# Side-chain edits in a minibinder against a DUF2795 domain-containing protein

The target is a DUF2795 domain-containing protein from Propionibacteriales, and the sequence used may be a single domain of it.

Target sequence: MSPATADVTVTPTADVVPAEPVTRVEILEILDDAFATGPASRGQLVQAARAQGARREVVSLLEQIPDRHYIHQRQLWVHMPQVPVGL

The site combines helical residues of the target, including R24, R74, W77 and V78, with loop residues such as R68, P81 and the C-terminal V85, G86 and L87. The binder, a 93-residue minibinder, faces this surface with helices 1 and 2.

Starting binder sequence: SQRLRDLRQERREIKQYIAILNRDLRQIVEYYLRLIRQARGLPGGPEEIARLRARFRMFYGTAQFMMREAKTALPEVKELIEAQEEIDAAQGQ

All structures and outcomes described here are computed predictions, and none was measured. Each variant is made from the running best, initially the starting design, and compared with it.

## 1. Y31→L

Binder Y31, on helix 1, rests against target L87. The edit to leucine is predicted to hurt binding. L31 keeps no stable contact with the target, perhaps because it lacks the reach of the aromatic ring. Tyrosine stays.

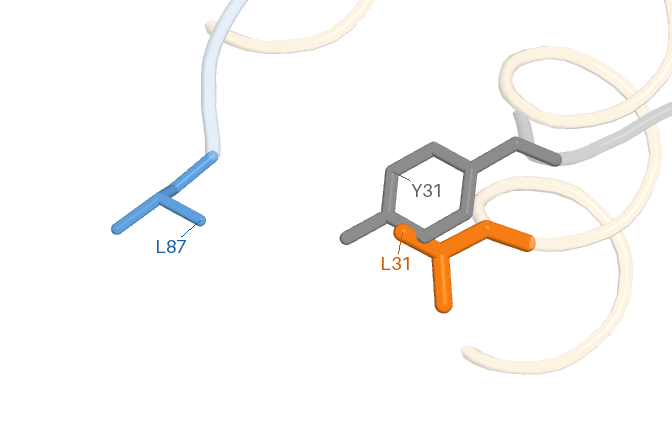
Y31→L beside target L87, with the old side chain in gray, the new one in orange and target residues in blue. Dashes in these pictures mark polar contacts in a single prediction; the discussion ignores those that don't recur across predictions.

## 2. R23→I

Binder R23, on helix 1, hydrogen-bonds to the backbone of target P81 and lies near the like charge of target R24. With the running best as the baseline, R23→I lowers predicted affinity. I23 makes no lasting contact, although binder E13 gains a hydrogen bond to target H79. The backbone bond seems to outweigh any repulsion, and arginine is retained.

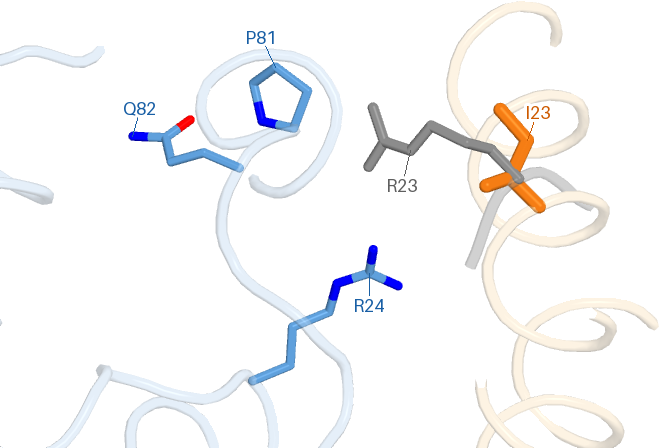
R23→I with target R24, P81 and Q82.

## 3. Y17→M

Binder Y17, on helix 1, lies against target R74 and W77. Relative to the running best, Y17→M is predicted to bind far more weakly. The binder cannot be placed reliably, so its new contacts are unknown. A flexible methionine may define this surface less well than a rigid ring. The edit is dropped.

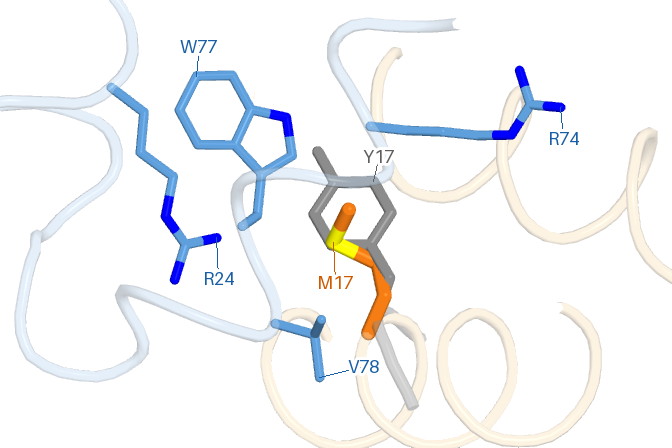
Y17→M with target R24, R74, W77 and V78.

## 4. A63→V

Binder A63, on helix 2, sits against target V85. The change to valine pushes predicted binding downward. No dependable arrangement of the complex emerges, so crowding of target V85 by the branched side chain is only a possibility. Alanine remains.

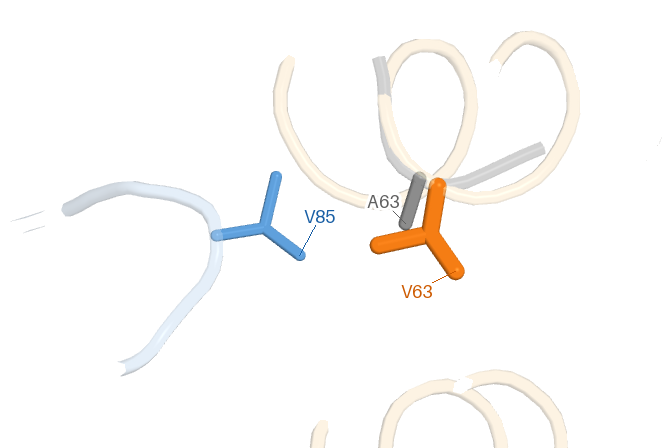
A63→V beside target V85.

## 5. Y17→V

Valine replaces the binder tyrosine that contacts target R74 and W77. The predicted interface is likely about as good as that of the running best. V17 keeps only target W77, while binder M66 gains contact with target L28. That gain, or valine's greater rigidity, may explain the difference from methionine. Y17 is kept.

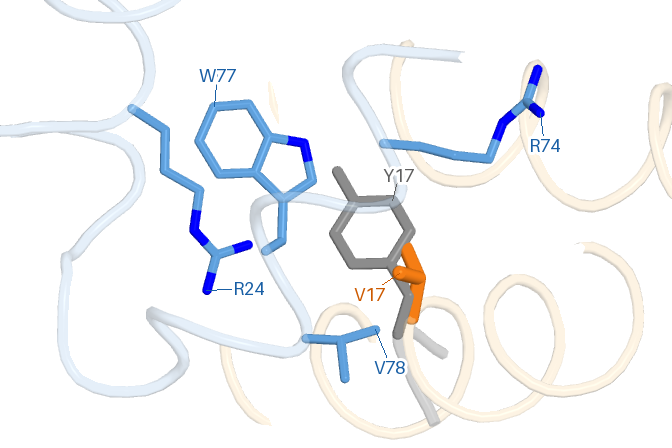
Y17→V with target R24, R74, W77 and V78.

## 6. F59→N

Binder F59, on helix 2, lies against target G86 and L87. Here F59→N greatly raises predicted binding. N59 still touches target G86 and now hydrogen-bonds to the backbone of both residues. Exposed loop backbone offers polar groups that an amide can satisfy and a phenyl ring cannot, which probably explains the gain. This variant becomes the running best.

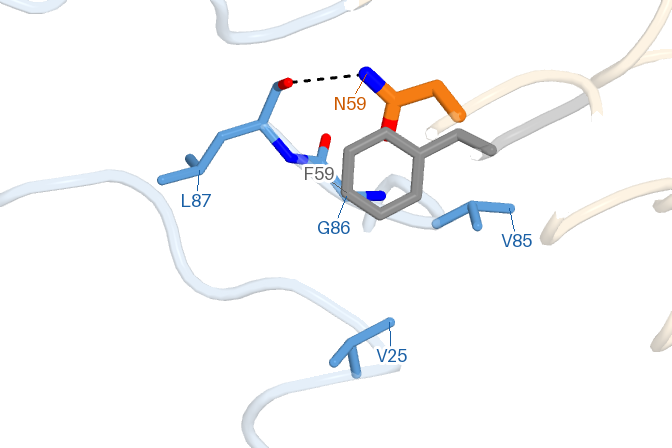
F59→N with target V25, V85, G86 and L87.

## 7. I28→V

Binder I28, on helix 1, has no persistent contact with the target. Shortening it to valine is predicted to hurt binding severely. V28 makes no such contact either, but binder N59 loses its hydrogen bond to target G86. Isoleucine may support the packing that positions the helices, though the contacts alone do not explain so large an effect. I28 stays.

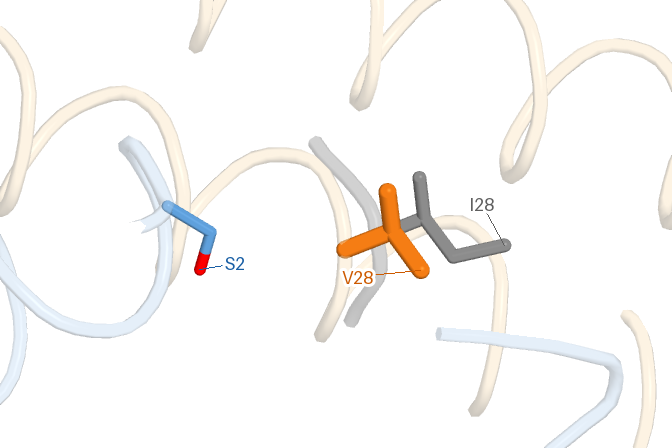
I28→V with target S2.

## 8. A73→G

Binder A73, on helix 2, contacts target R74. Taking the running best as the reference, A73→G keeps predicted affinity near baseline. G73 only grazes target R74, and binder M66 gains contact with target R24. The methyl group appears to matter little, or its loss is offset. The edit is not carried forward.

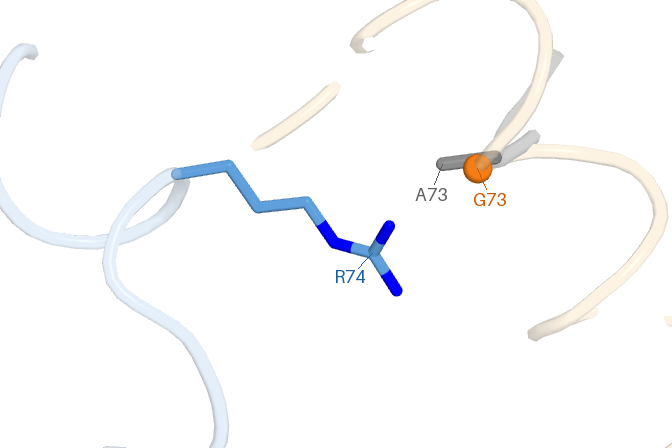
A73→G beside target R74.

## 9. Y17→S

Small, polar serine replaces binder Y17, whose ring meets target R74 and W77. Against the running best, this variant is predicted to be far weaker. S17 touches target W77 and hydrogen-bonds to the backbone of R74, but the binder shifts, bringing its Q9, E10 and A63 against target R68, I71 and V85, respectively. Serine probably lacks the nonpolar bulk to hold the original placement, and the added contacts do not compensate. Tyrosine remains.

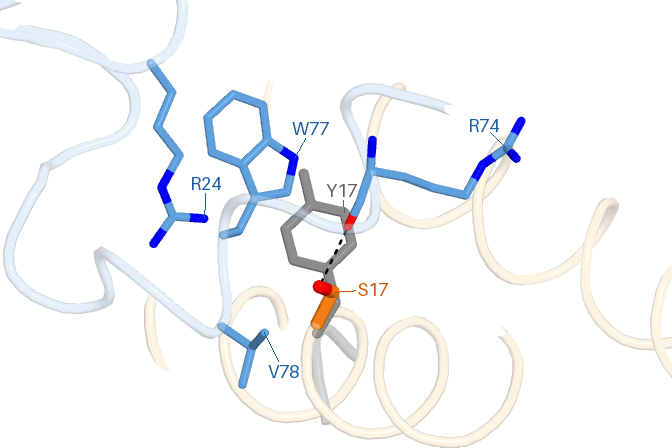
Y17→S with target R24, R74, W77 and V78.

## 10. Q9→N

Binder Q9, on helix 1, only brushes target R68. The shorter amide of asparagine moves predicted binding in neither direction. N9 makes marginal contact with target R68 and Q75, which suggests a peripheral position. Glutamine is retained.

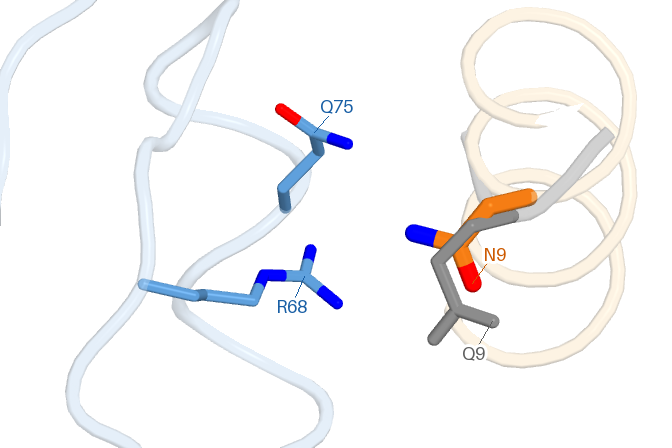
Q9→N with target R68 and Q75.

## 11. Y31→F

In the running best, binder Y31 rests on target S2, and this edit removes its hydroxyl. The modelled interface is likely on a par with that of the running best. F31 contacts target M1 and S2, while binder N59 loses its hydrogen bond to target G86. Together with the leucine variant, this suggests that the ring matters more than the hydroxyl. Y31 stays.

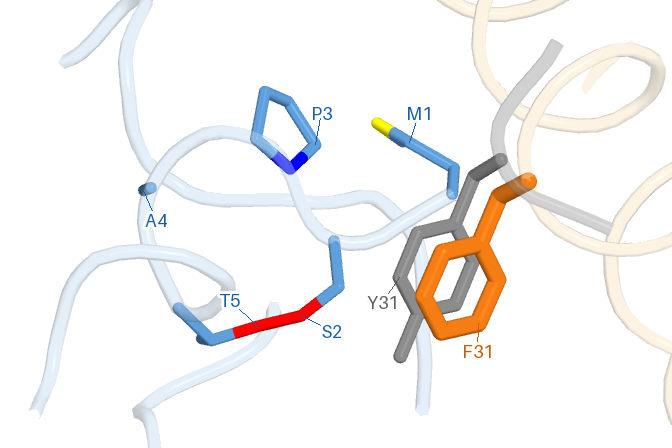
Y31→F with target residues M1 through T5.

## 12. E13→Q

Binder E13, on helix 1, forms a salt bridge with target R68, hydrogen-bonds to target Q75 and H79, and touches target V78. Here E13→Q sharply lowers predicted binding. Q13 keeps only the V78 contact and the binder shifts, with its A63 meeting target V85 and its N59 losing the bond to target G86. Because the two side chains are similar in size, the charged carboxylate is the likely anchor. The edit is dropped.

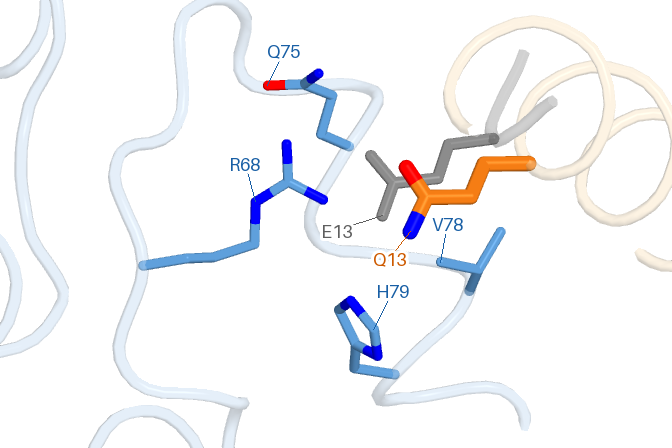
E13→Q with target R68, Q75, V78 and H79.

## 13. Y17→F

This edit removes the hydroxyl from binder Y17, which lies on target R74 and W77. It is predicted to leave binding essentially unchanged. F17 keeps both contacts, so the hydroxyl seems dispensable. Elsewhere, binder E10 reaches target I71, binder I20 leaves target P81, and binder M66 trades target V85 for R24. Tyrosine is kept.

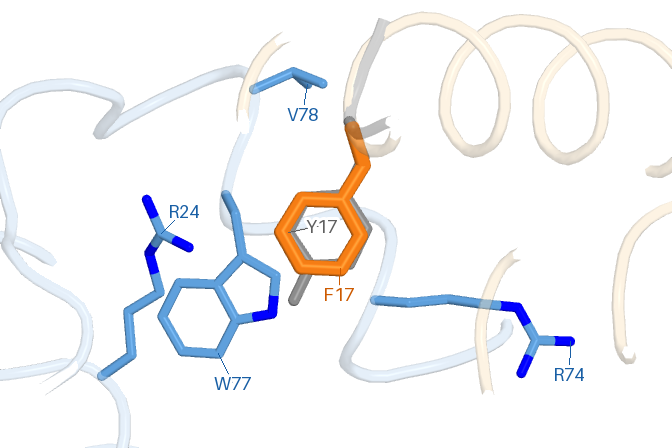
Y17→F with target R24, R74, W77 and V78.

## 14. M66→D

Binder M66, on helix 2, sits against target V85. With the running best as the baseline, M66→D greatly lowers predicted affinity. D66 has no stable target contact. Binder I20, D24 and A73 also lose their packing with target P81, V85 and R74, respectively, although binder E10 gains target I71. A short, charged side chain probably cannot cover this nonpolar patch. Methionine remains.

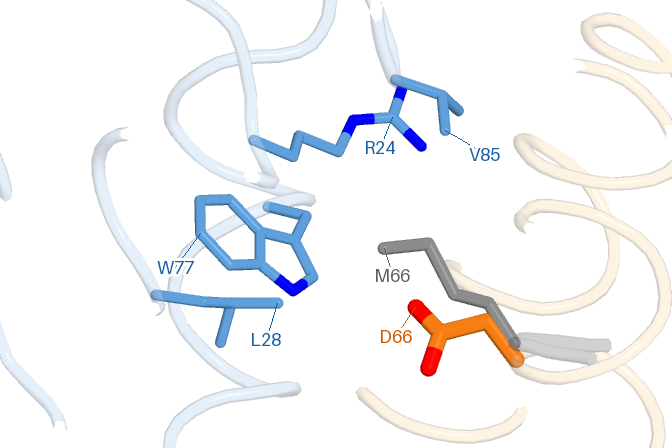
M66→D with target R24, L28, W77 and V85.

## 15. E69→D

Binder E69, on helix 2, makes no sustained contact with the target. Compared with the running best, E69→D is predicted to bind more strongly. D69 forms a salt bridge with target R74, and binder E10 and A63 gain contact with target I71 and V85, respectively. The shorter side chain presumably holds the same charge in a better position and has less flexibility to lose. The edit joins F59→N in the running best.

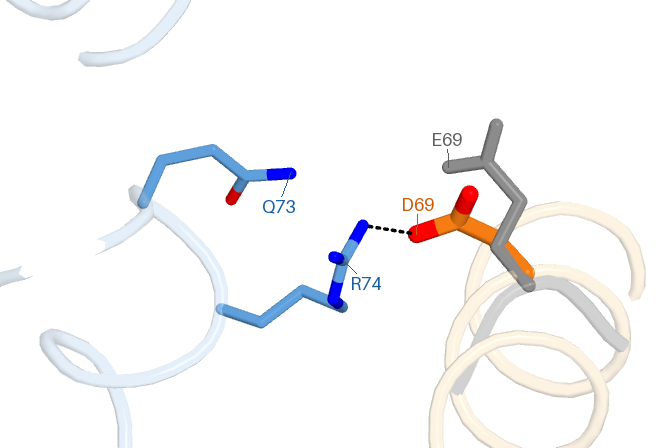
E69→D with target Q73 and R74.

## 16. R55→K

Binder R55, on helix 2, makes only glancing contact with target L87 in the running best. Lysine pushes predicted binding neither up nor down. K55 hydrogen-bonds to the backbone of target L87, as arginine does in the starting design, so either long, basic residue appears adequate. Arginine stays.

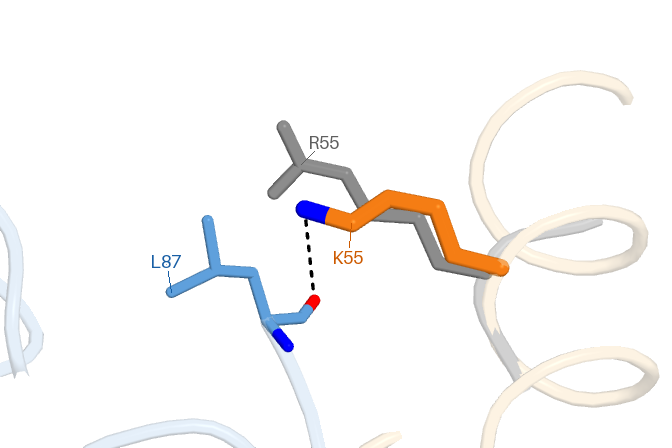
R55→K beside target L87.

## 17. E10→Y

Binder E10, on helix 1, pairs with target R74 in the starting design but now lies against target I71 and Q75. The predicted interface with E10→Y is likely better than that of the running best. Y10 keeps both current contacts, adds target H72 and hydrogen-bonds to target R74. The ring probably covers more surface, while binder D69 already supplies a charged partner for that arginine. The edit is carried forward.

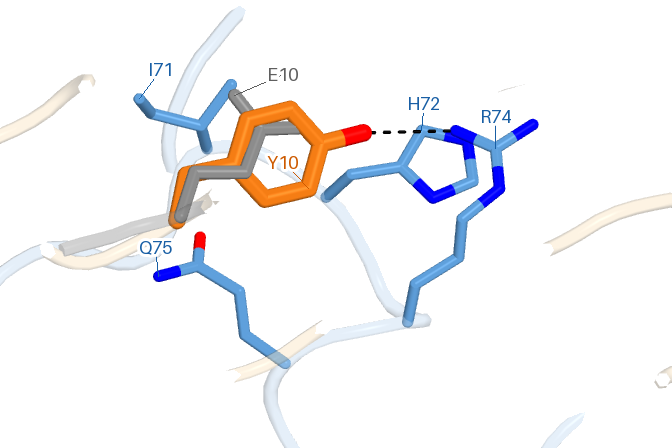
E10→Y with target I71, H72, R74 and Q75.

## 18. Y17→L

Leucine replaces binder Y17, which still rests on target R74 and W77. Here the edit lowers predicted binding. L17 keeps both contacts and binder L7 reaches target I71, but binder Q16 loses target V78, and binder D24 and A63 lose target V85. Shape seems to matter beyond hydrophobicity, since rings and compact valine are tolerated while leucine and methionine are not, although the backgrounds differ. Y17 is retained.

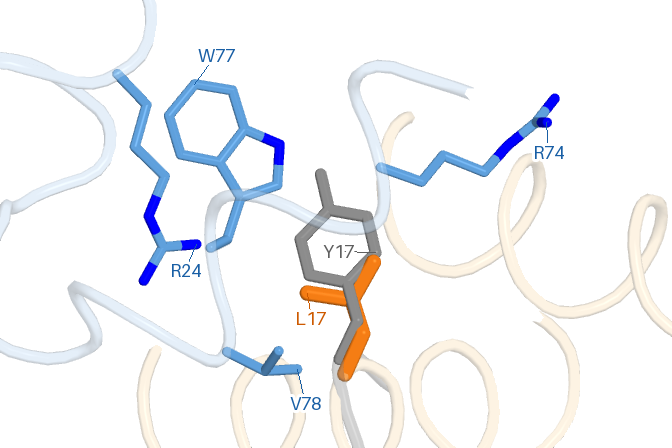
Y17→L with target R24, R74, W77 and V78.

## 19. L21→W

Binder L21, on helix 1, lightly touches target R24. Tryptophan is predicted to hurt binding badly. W21 finds no stable target contact. Binder Y17 and I20 lose target R74 and V78, respectively, and binder R23 moves away from target R24. Earlier in the helix, binder D6 and L7 meet target I71, and binder I14 meets target R74. The bulky indole may tilt helix 1 out of position. Leucine stays.

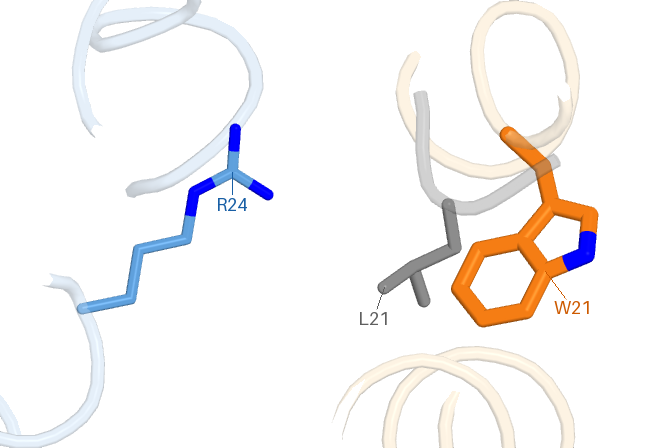
L21→W beside target R24.

## The best design and what the target favors

The best design carries E10→Y + F59→N + E69→D. It is predicted to bind far better than the starting design, and its interface is modelled with confidence.

Final binder sequence: SQRLRDLRQYRREIKQYIAILNRDLRQIVEYYLRLIRQARGLPGGPEEIARLRARFRMNYGTAQFMMRDAKTALPEVKELIEAQEEIDAAQGQ

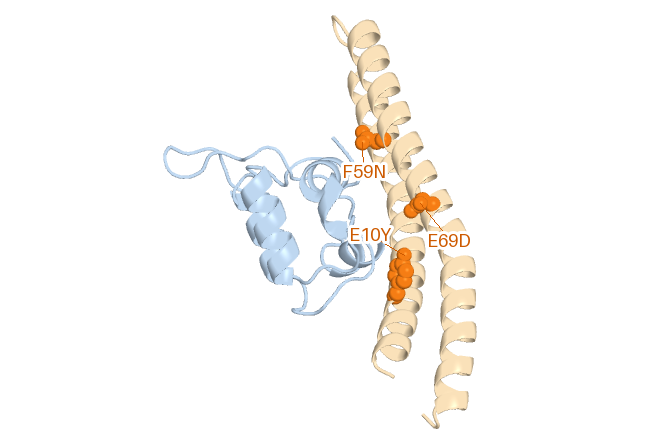
The final complex, with the target in pale blue, the binder in pale orange and side chains that differ from the start as orange spheres.

The predictions favor acidic binder residues placed against the target's arginines: E13 with R68, D69 with R74, and D24 with R24, although no variant tests the last pair. Charge appears decisive at binder position 13, and length at 69. Target loop backbone favors hydrogen-bonding partners, notably binder N59 at G86 and L87 and binder R23 at P81. Arginine and lysine serve about equally at binder position 55.

For packing, the predictions favor a binder with tyrosine at 10, an aromatic ring at 31, and tyrosine or phenylalanine at 17, where valine is also tolerated in the starting background. Binder M66 and the small A63 suit target V85, and binder I28 is worth keeping despite its lack of steady contact. Binder positions 9 and 73 accept the small changes tried.

The predictions disfavor neutralizing binder E13, placing aspartate at 66, adding bulk at 21 or 63, shortening I28, and using methionine, leucine or serine at 17. They also disfavor the nonpolar side chains tried at binder positions 23 and 59, where the target's backbone offers hydrogen bonds.